The starting design is a 118-residue nanobody that finds no settled position on its target, a YdhG-like domain-containing protein from an unclassified Sphingopyxis.

The target sequence, possibly one domain of the full protein, is: MSGQNEVDRFFETLSHPLKAEMEKTREIIMAASPQLTETVKWGGPSFEYRETLATFSPRVKDCVALVFHDGEPFMERFPFLEAGPKGKAYAKFRSMEDVERHRSDLGALVTAFVLNMESV

The nanobody begins as: QVQLQESGGGLVQPGGSLRLSCAASGFTVSDYAMSWVRQAPGEGREWVSSITPDGGYTFYADSVKGRFTIARDNVKNTLYLLMDSLKSDDTAVYYCARFDWKVKTLSWGQGTQVTVSS

Predicted structure:
Amino acid sequence: MSGQNEVDRFFETLSHPLKAEMEKTREIIMAASPQLTETVKWGGPSFEYRETLATFSPRVKDCVALVFHDGEPFMERFPFLEAGPKGKAYAKFRSMEDVERHRSDLGALVTAFVLNMESV
Amino acid sequence: QVQLQESGGGLVQPGGSLRLSCAASGFTVSDYAMSWVRQAPGEGREWVSSITPDGGYTFYADSVKGRFTIARDNVKNTLYLLMDSLKSDDTAVYYCARFDWKVKTLSWGQGTQVTVSS
Repeated sequence: MSGQNEVDRFFETLSHPLKAEMEKTREIIMAASPQLTETVKWGGPSFEYRETLATFSPRVKDCVALVFHDGEPFMERFPFLEAGPKGKAYAKFRSMEDVERHRSDLGALVTAFVLNMESV
Repeated sequence: QVQLQESGGGLVQPGGSLRLSCAASGFTVSDYAMSWVRQAPGEGREWVSSITPDGGYTFYADSVKGRFTIARDNVKNTLYLLMDSLKSDDTAVYYCARFDWKVKTLSWGQGTQVTVSS
């Protein structure tokens, strides 16, 4: 059993009104860079390159909620992010149309994160 | 079958320009993040530029910012690298690359040689 299968198993058992939207969001994130890995942390799929970029919060039922753990530096360039406490930022998508509308922004955020990790 | 075929390389003087092409088959370029990577003699591969699947964002290595432009033509299913203000340090074999996230693999073309020499 590999760590790559954890997220598949998470989605197989997930009961969430926006499951399809969450799965599309995962697809967009993972497609943005070959450097990313995914695992399950804190009860949700997490995406990493050297550090954790983002984690889903599946307990939030009215949207796809994604926490960017050190998201504050990206907020000026990526205004779809909402400010959170202690340097965090959130992305929230409320429909498949909303996910698709932000596909480009989300992919670019992931790419920018990976490039930022390469420069350190 | 995924295939990538680079072309448009050649010998050019410093300050010159080239346009590289990467013809893709077996997949739709707009569905994938696409990249240009180069390899100078005796060195490892160096990432040059990337474009997001929907084409909304482009990214460049610091060494090429302001000089190179990545673009694509979805009708021709072709990725481009427009290179201006070429320097001798740009001499390399240039590859286009596609990432398939489901299998975590990169696909590469055969490469096209760019030589910048006075």

All structures and binding effects here are computed predictions, not experimental findings. Residues are numbered sequentially along each chain, without an antibody numbering scheme. Each variant is made from the running best and compared with it, beginning with the starting design.

We begin with F59I/F99T, which is inferior by the score. It replaces two of the binder's aromatic rings, one in CDR2 and one in CDR3, with smaller branched side chains. Neither design has a reliable pose, so contacts cannot explain the loss.

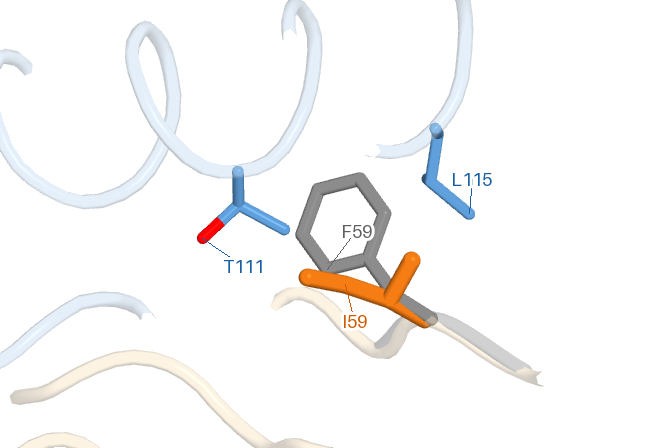
F59I near target Thr111 and Leu115, with the binders superimposed, the old side chain gray, the new one orange and target residues blue. The close-ups each come from a single predicted structure, whose polar contacts are dashed; the text follows the consensus of the predictions, so the two can differ.

With T52S, predicted binding is essentially unchanged. Serine keeps the hydroxyl of this CDR2 threonine and drops its methyl group. The variant can be placed on the target, where binder Ser52 grazes target Ser104, but the substitution is not carried forward.

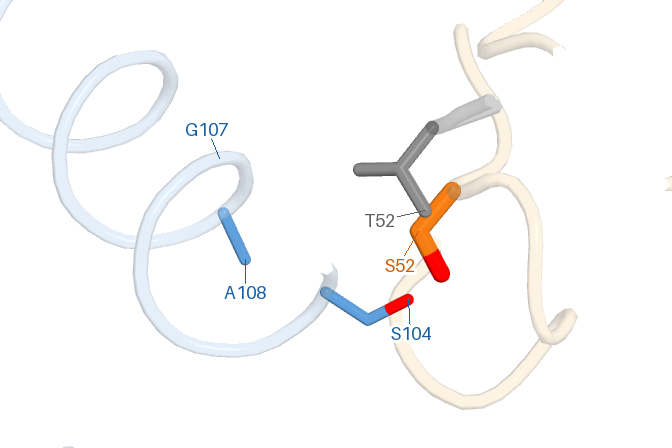
T52S beside target Ser104, Gly107 and Ala108.

Next is F59L/W101Y, and predicted affinity falls. Leucine keeps position 59 hydrophobic but lacks the flat ring, while tyrosine offers a smaller, more polar face than the CDR3 tryptophan. Lost aromatic surface may matter, though there is no dependable pose to show it.

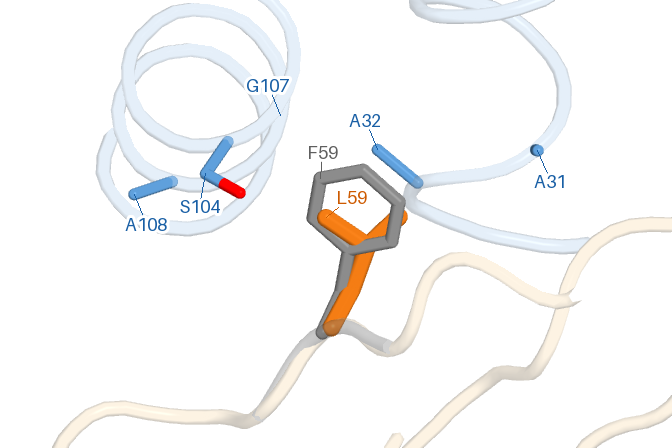
F59L, with the binders superimposed, near target Ala31, Ala32, Ser104, Gly107 and Ala108.

D54G/Y57N gives weaker predicted binding. CDR2 loses a negative charge and an aromatic ring, and glycine may make the loop more flexible. The binder's placement stays uncertain, and these effects cannot be separated.

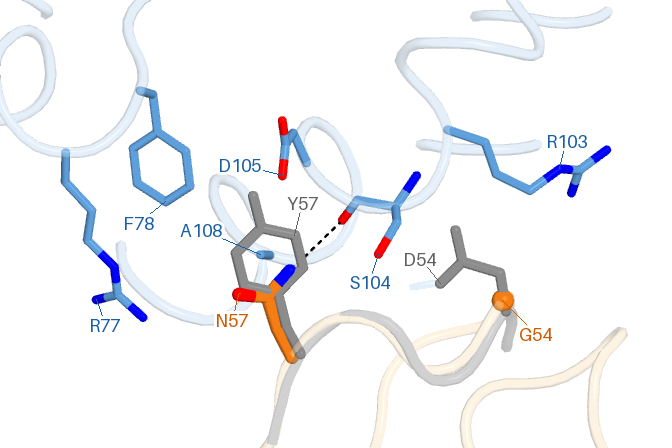
D54G/Y57N near target Phe78, Ser104, Asp105 and Ala108.

F59Y on its own is inferior by the score. The only difference is a hydroxyl at the tip of the CDR2 ring. This suggests that polarity is unwelcome there, although neither design supplies trustworthy contacts.

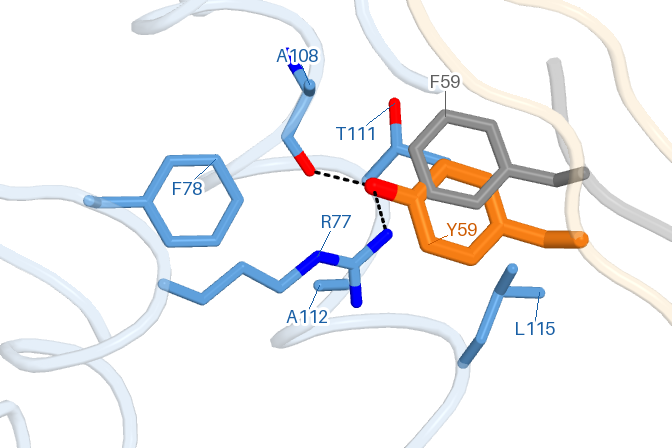
F59Y among target Ala108, Thr111, Ala112 and Leu115.

For F59Y/K104Q, predicted affinity also falls. The same tyrosine now comes with the loss of a positive charge in CDR3. That addition neither makes up the deficit nor settles the pose, so glutamine's own effect is unclear.

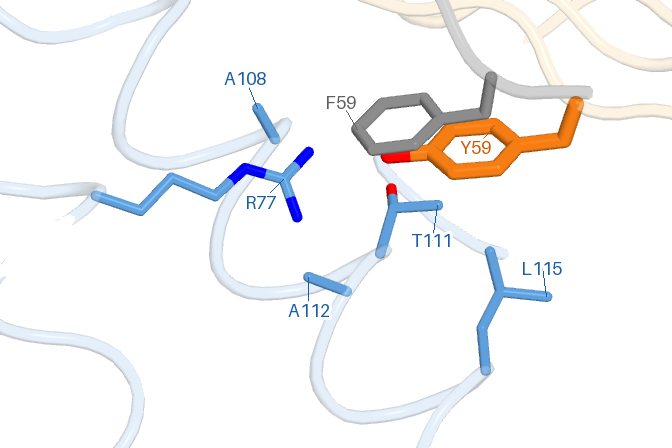
F59Y near target Arg77, Ala108, Thr111, Ala112 and Leu115.

Predicted binding is weaker with Y57H/F99V. Histidine puts a smaller, more polar ring in CDR2, and valine removes a ring from CDR3. With no well-defined interface before or after, the cause remains open.

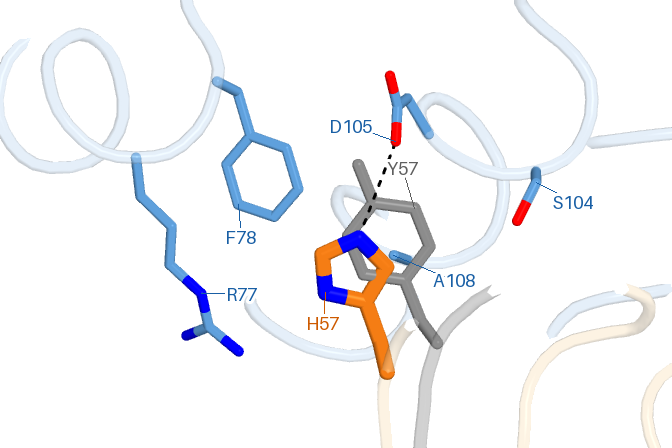
Y57H beside target Phe78, Ser104, Asp105 and Ala108.

Y57L is inferior to the running best by the score. Leucine is hydrophobic but has neither tyrosine's ring nor its hydroxyl, so hydrophobicity alone seems insufficient at this CDR2 position. That inference rests on chemistry, since the pose is still unresolved.

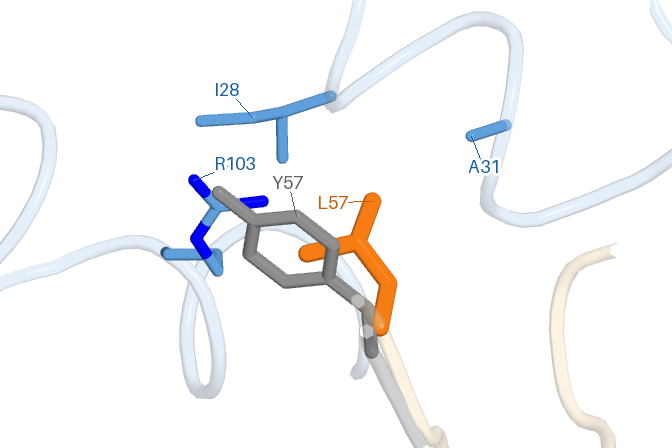
Y57L, with the binders superimposed, near target Ile28, Ala31 and Arg103.

With F99Q, predicted affinity falls. A flexible polar amide replaces the CDR3 phenyl ring. No firm contacts explain the result, but it agrees with the threonine and valine variants in suggesting a preference for phenylalanine. The starting design is still the running best.

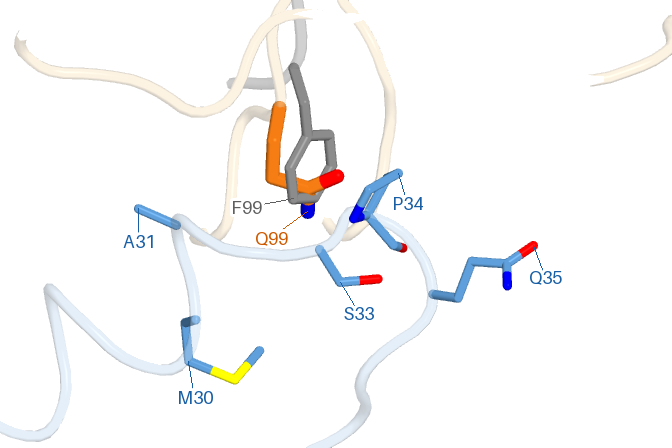
F99Q near target Met30, Ala31, Ser33 and Pro34.

Next is A33W/V103E, which is superior by the score and becomes the running best. The previously unsettled binder now takes a defined position. In CDR1, Trp33 lies against target Ala32, Gly107 and Thr111, spanning two helical stretches. Alanine and glycine leave a helix surface open, which plausibly makes room for a broad indole ring. Binder Glu103, in CDR3, makes no lasting contact. The structure points toward tryptophan, but this pair cannot apportion the gain, and both substitutions carry forward.

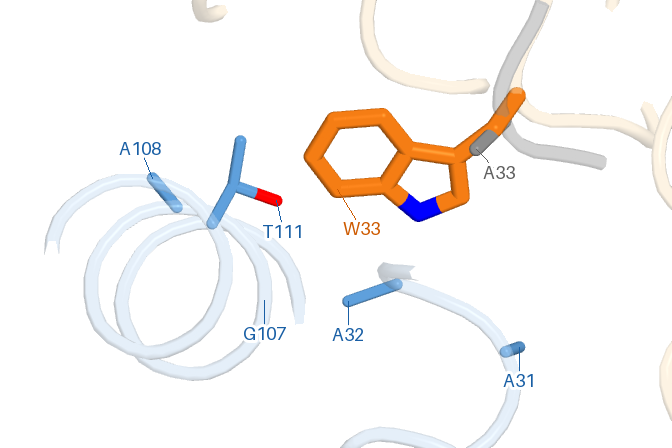
A33W among target Ala31, Ala32, Gly107, Ala108 and Thr111.

On that background, D54H/F59K weakens predicted binding. In the running best, binder Asp54 hydrogen-bonds to target Ser104, and binder Phe59 rests on Ala108, Thr111 and Leu115 along a target helix. The variant loses its defined pose. Histidine may disrupt the hydrogen bond, and lysine would bring a charge onto a mostly nonpolar patch, so either could be responsible.

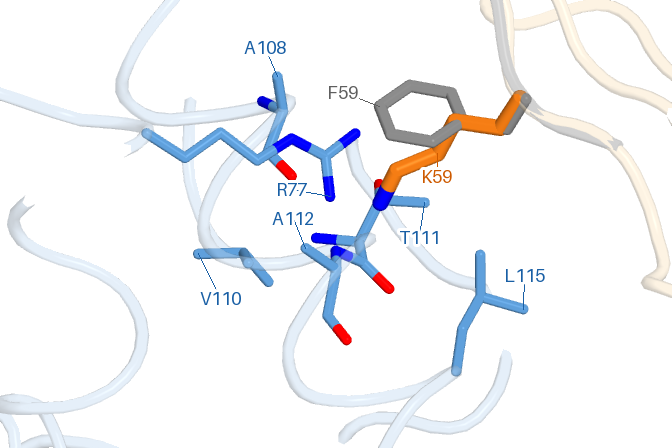
F59K, with the binders superimposed, near target Ala108, Thr111, Ala112 and Leu115.

T52S now returns, and predicted affinity rises sharply, making A33W/T52S/V103E the running best. Threonine and serine both only brush target Ser104, so their direct contacts do not explain the gain. Removing the methyl may let neighbouring binder residues settle closer: Trp33 now also reaches target Ala108, and Phe59 reaches target Ala112. The same substitution is neutral in the starting design, so its value appears to depend on the surrounding interface.

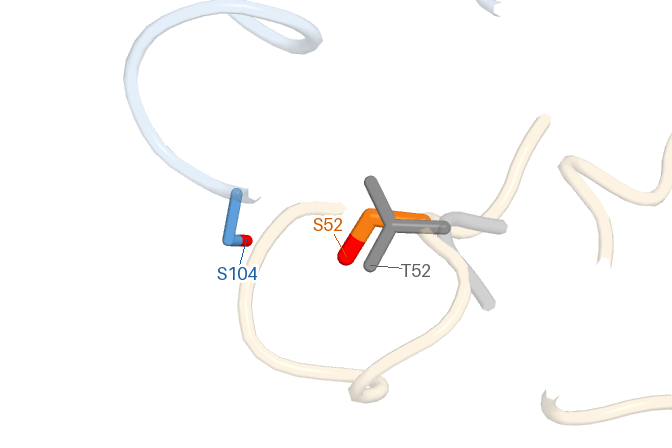
T52S beside target Ser104.

F99M/L106V is far inferior by the score. Beforehand, binder Phe99 covers target Ala31, Ser33 and Pro34, where a helix gives way to a loop, while Leu106, also in CDR3, has no consistent target partner. Afterwards the binder cannot be reliably placed. Flexible methionine may be a poor replacement for a flat ring against proline, though valine could also alter the shape of CDR3.

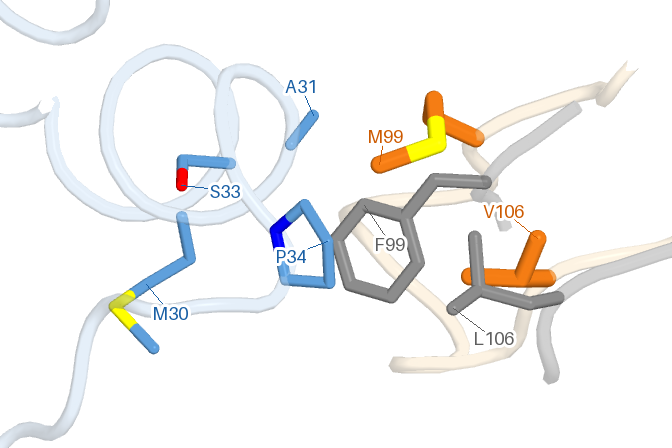
F99M/L106V, with the binders superimposed, and target Met30, Ala31, Ser33 and Pro34.

When F59Y is made on this running best, predicted binding is much weaker. Like phenylalanine, the tyrosine lies against target Ala108, Thr111, Ala112 and Leu115, and it even adds a hydrogen bond to the backbone of Ala108. One reading is that stripping water from the hydroxyl and fitting it against the helix costs more than the bond repays. This agrees with the earlier tyrosine variants, and shows that an extra hydrogen bond need not help.

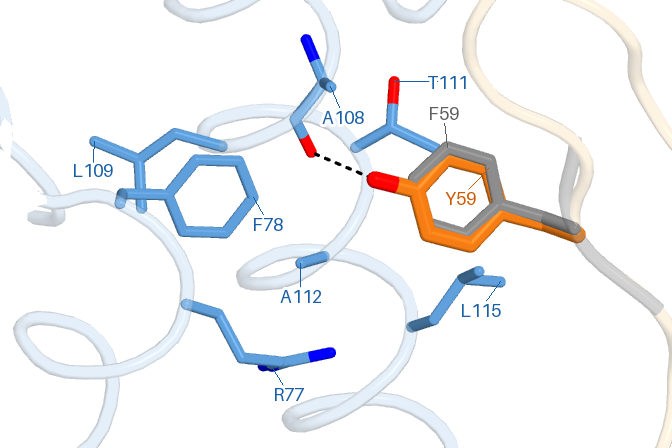
F59Y among target Phe78, Ala108, Thr111, Ala112 and Leu115.

With W33N, predicted affinity falls steeply. The binder's tryptophan spreads across target Ala32, Gly107, Ala108 and Thr111, whereas asparagine only skims Ala31 and Ala32. This single substitution shows that Trp33 matters in its own right, probably because a small side chain cannot bridge the two helical stretches.

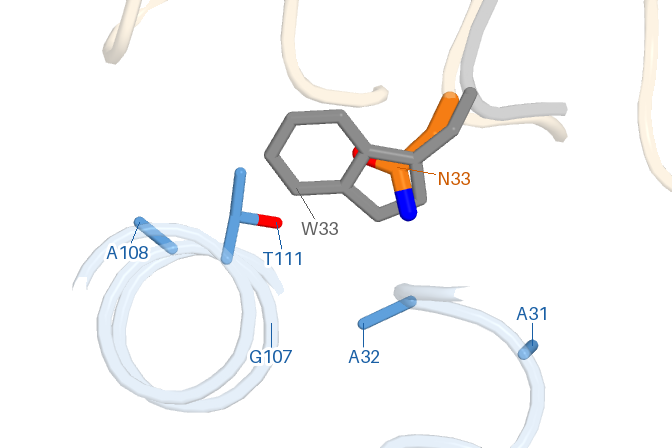
W33N near target Ala31, Ala32, Gly107, Ala108 and Thr111.

S52R/K102V gives much weaker predicted binding. In the running best, CDR3 Lys102 lies along target Glu27 and forms a salt bridge with it, while binder Ser52 lightly touches target Ser104. The variant has no clear pose. Valine cannot pair with the glutamate's charge, and arginine may crowd a spot where even threonine seems too bulky once the interface forms. Their shares of the loss are unknown.

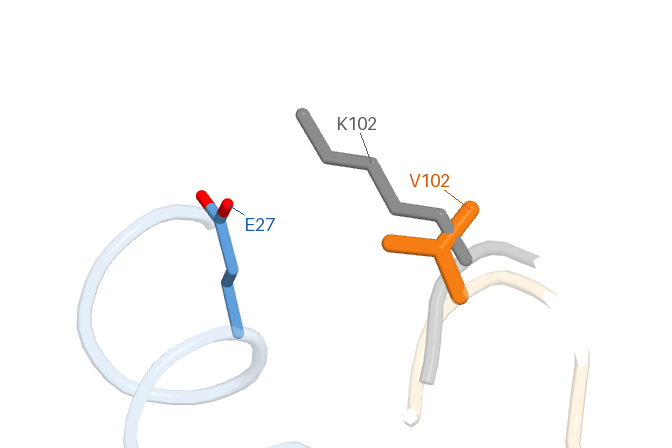
K102V, with the binders superimposed, beside target Glu27.

By the score, Y57A/L106K is far inferior. Binder Tyr57 sits against target Phe78, Ser104, Asp105 and Ala108 and hydrogen-bonds to Asp105. Alanine has neither the ring nor the hydroxyl for this, and the variant's placement becomes uncertain. Binder Leu106 makes no persistent target contact, but a lysine there might disturb CDR3, so alanine cannot take all the blame.

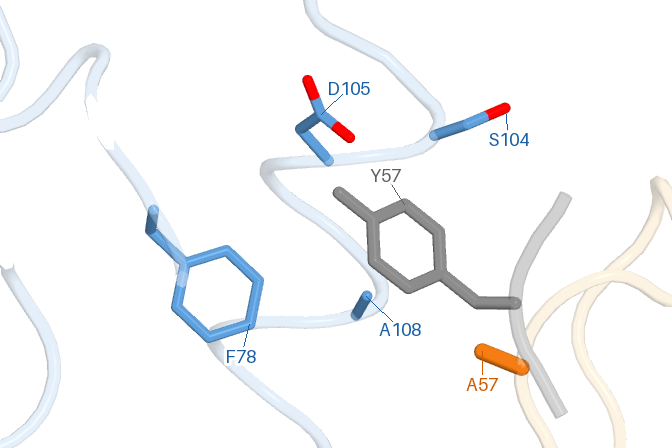
Y57A among target Phe78, Ser104, Asp105 and Ala108.

The best design overall is A33W/T52S/V103E, with a confidently modelled interface and far stronger predicted binding than the start.

Its sequence is: QVQLQESGGGLVQPGGSLRLSCAASGFTVSDYWMSWVRQAPGEGREWVSSISPDGGYTFYADSVKGRFTIARDNVKNTLYLLMDSLKSDDTAVYYCARFDWKEKTLSWGQGTQVTVSS

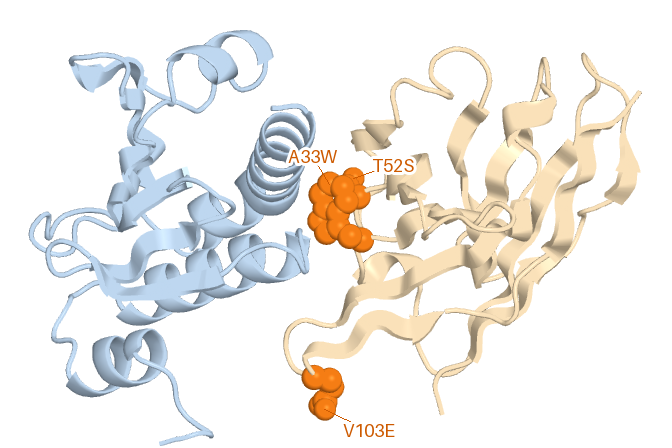
The whole complex, with the target pale blue, the binder pale orange and the side chains introduced by A33W/T52S/V103E as orange spheres.

So what does this target want? The predictions favor aromatic side chains laid over a mostly helical surface rich in small residues. Binder Trp33 spans two helical stretches, Phe59 covers the target patch from Ala108 to Leu115, and Phe99 meets the loop at target Pro34. Binder Trp101 lies across target Arg26, Glu27, Met30 and Ala31, though it is never varied alone. Framework Trp47, never varied at all, adds contact with target Leu115.

The favored polar contacts have matching partners: binder Asp54 with target Ser104, binder Tyr57 with target Asp105, and binder Lys102 with target Glu27. The support for Asp54 and Lys102 comes only from the model and from paired substitutions. At binder position 52, the predictions prefer a small serine once Trp33 and Glu103 are present, while Glu103 has no demonstrated role of its own.

The predictions argue against shrinking the aromatic side chains or giving position 59 a hydroxyl. More tentatively, they also disfavor a charge at 59, bulk at 52 and the loss of the positive charge at 102.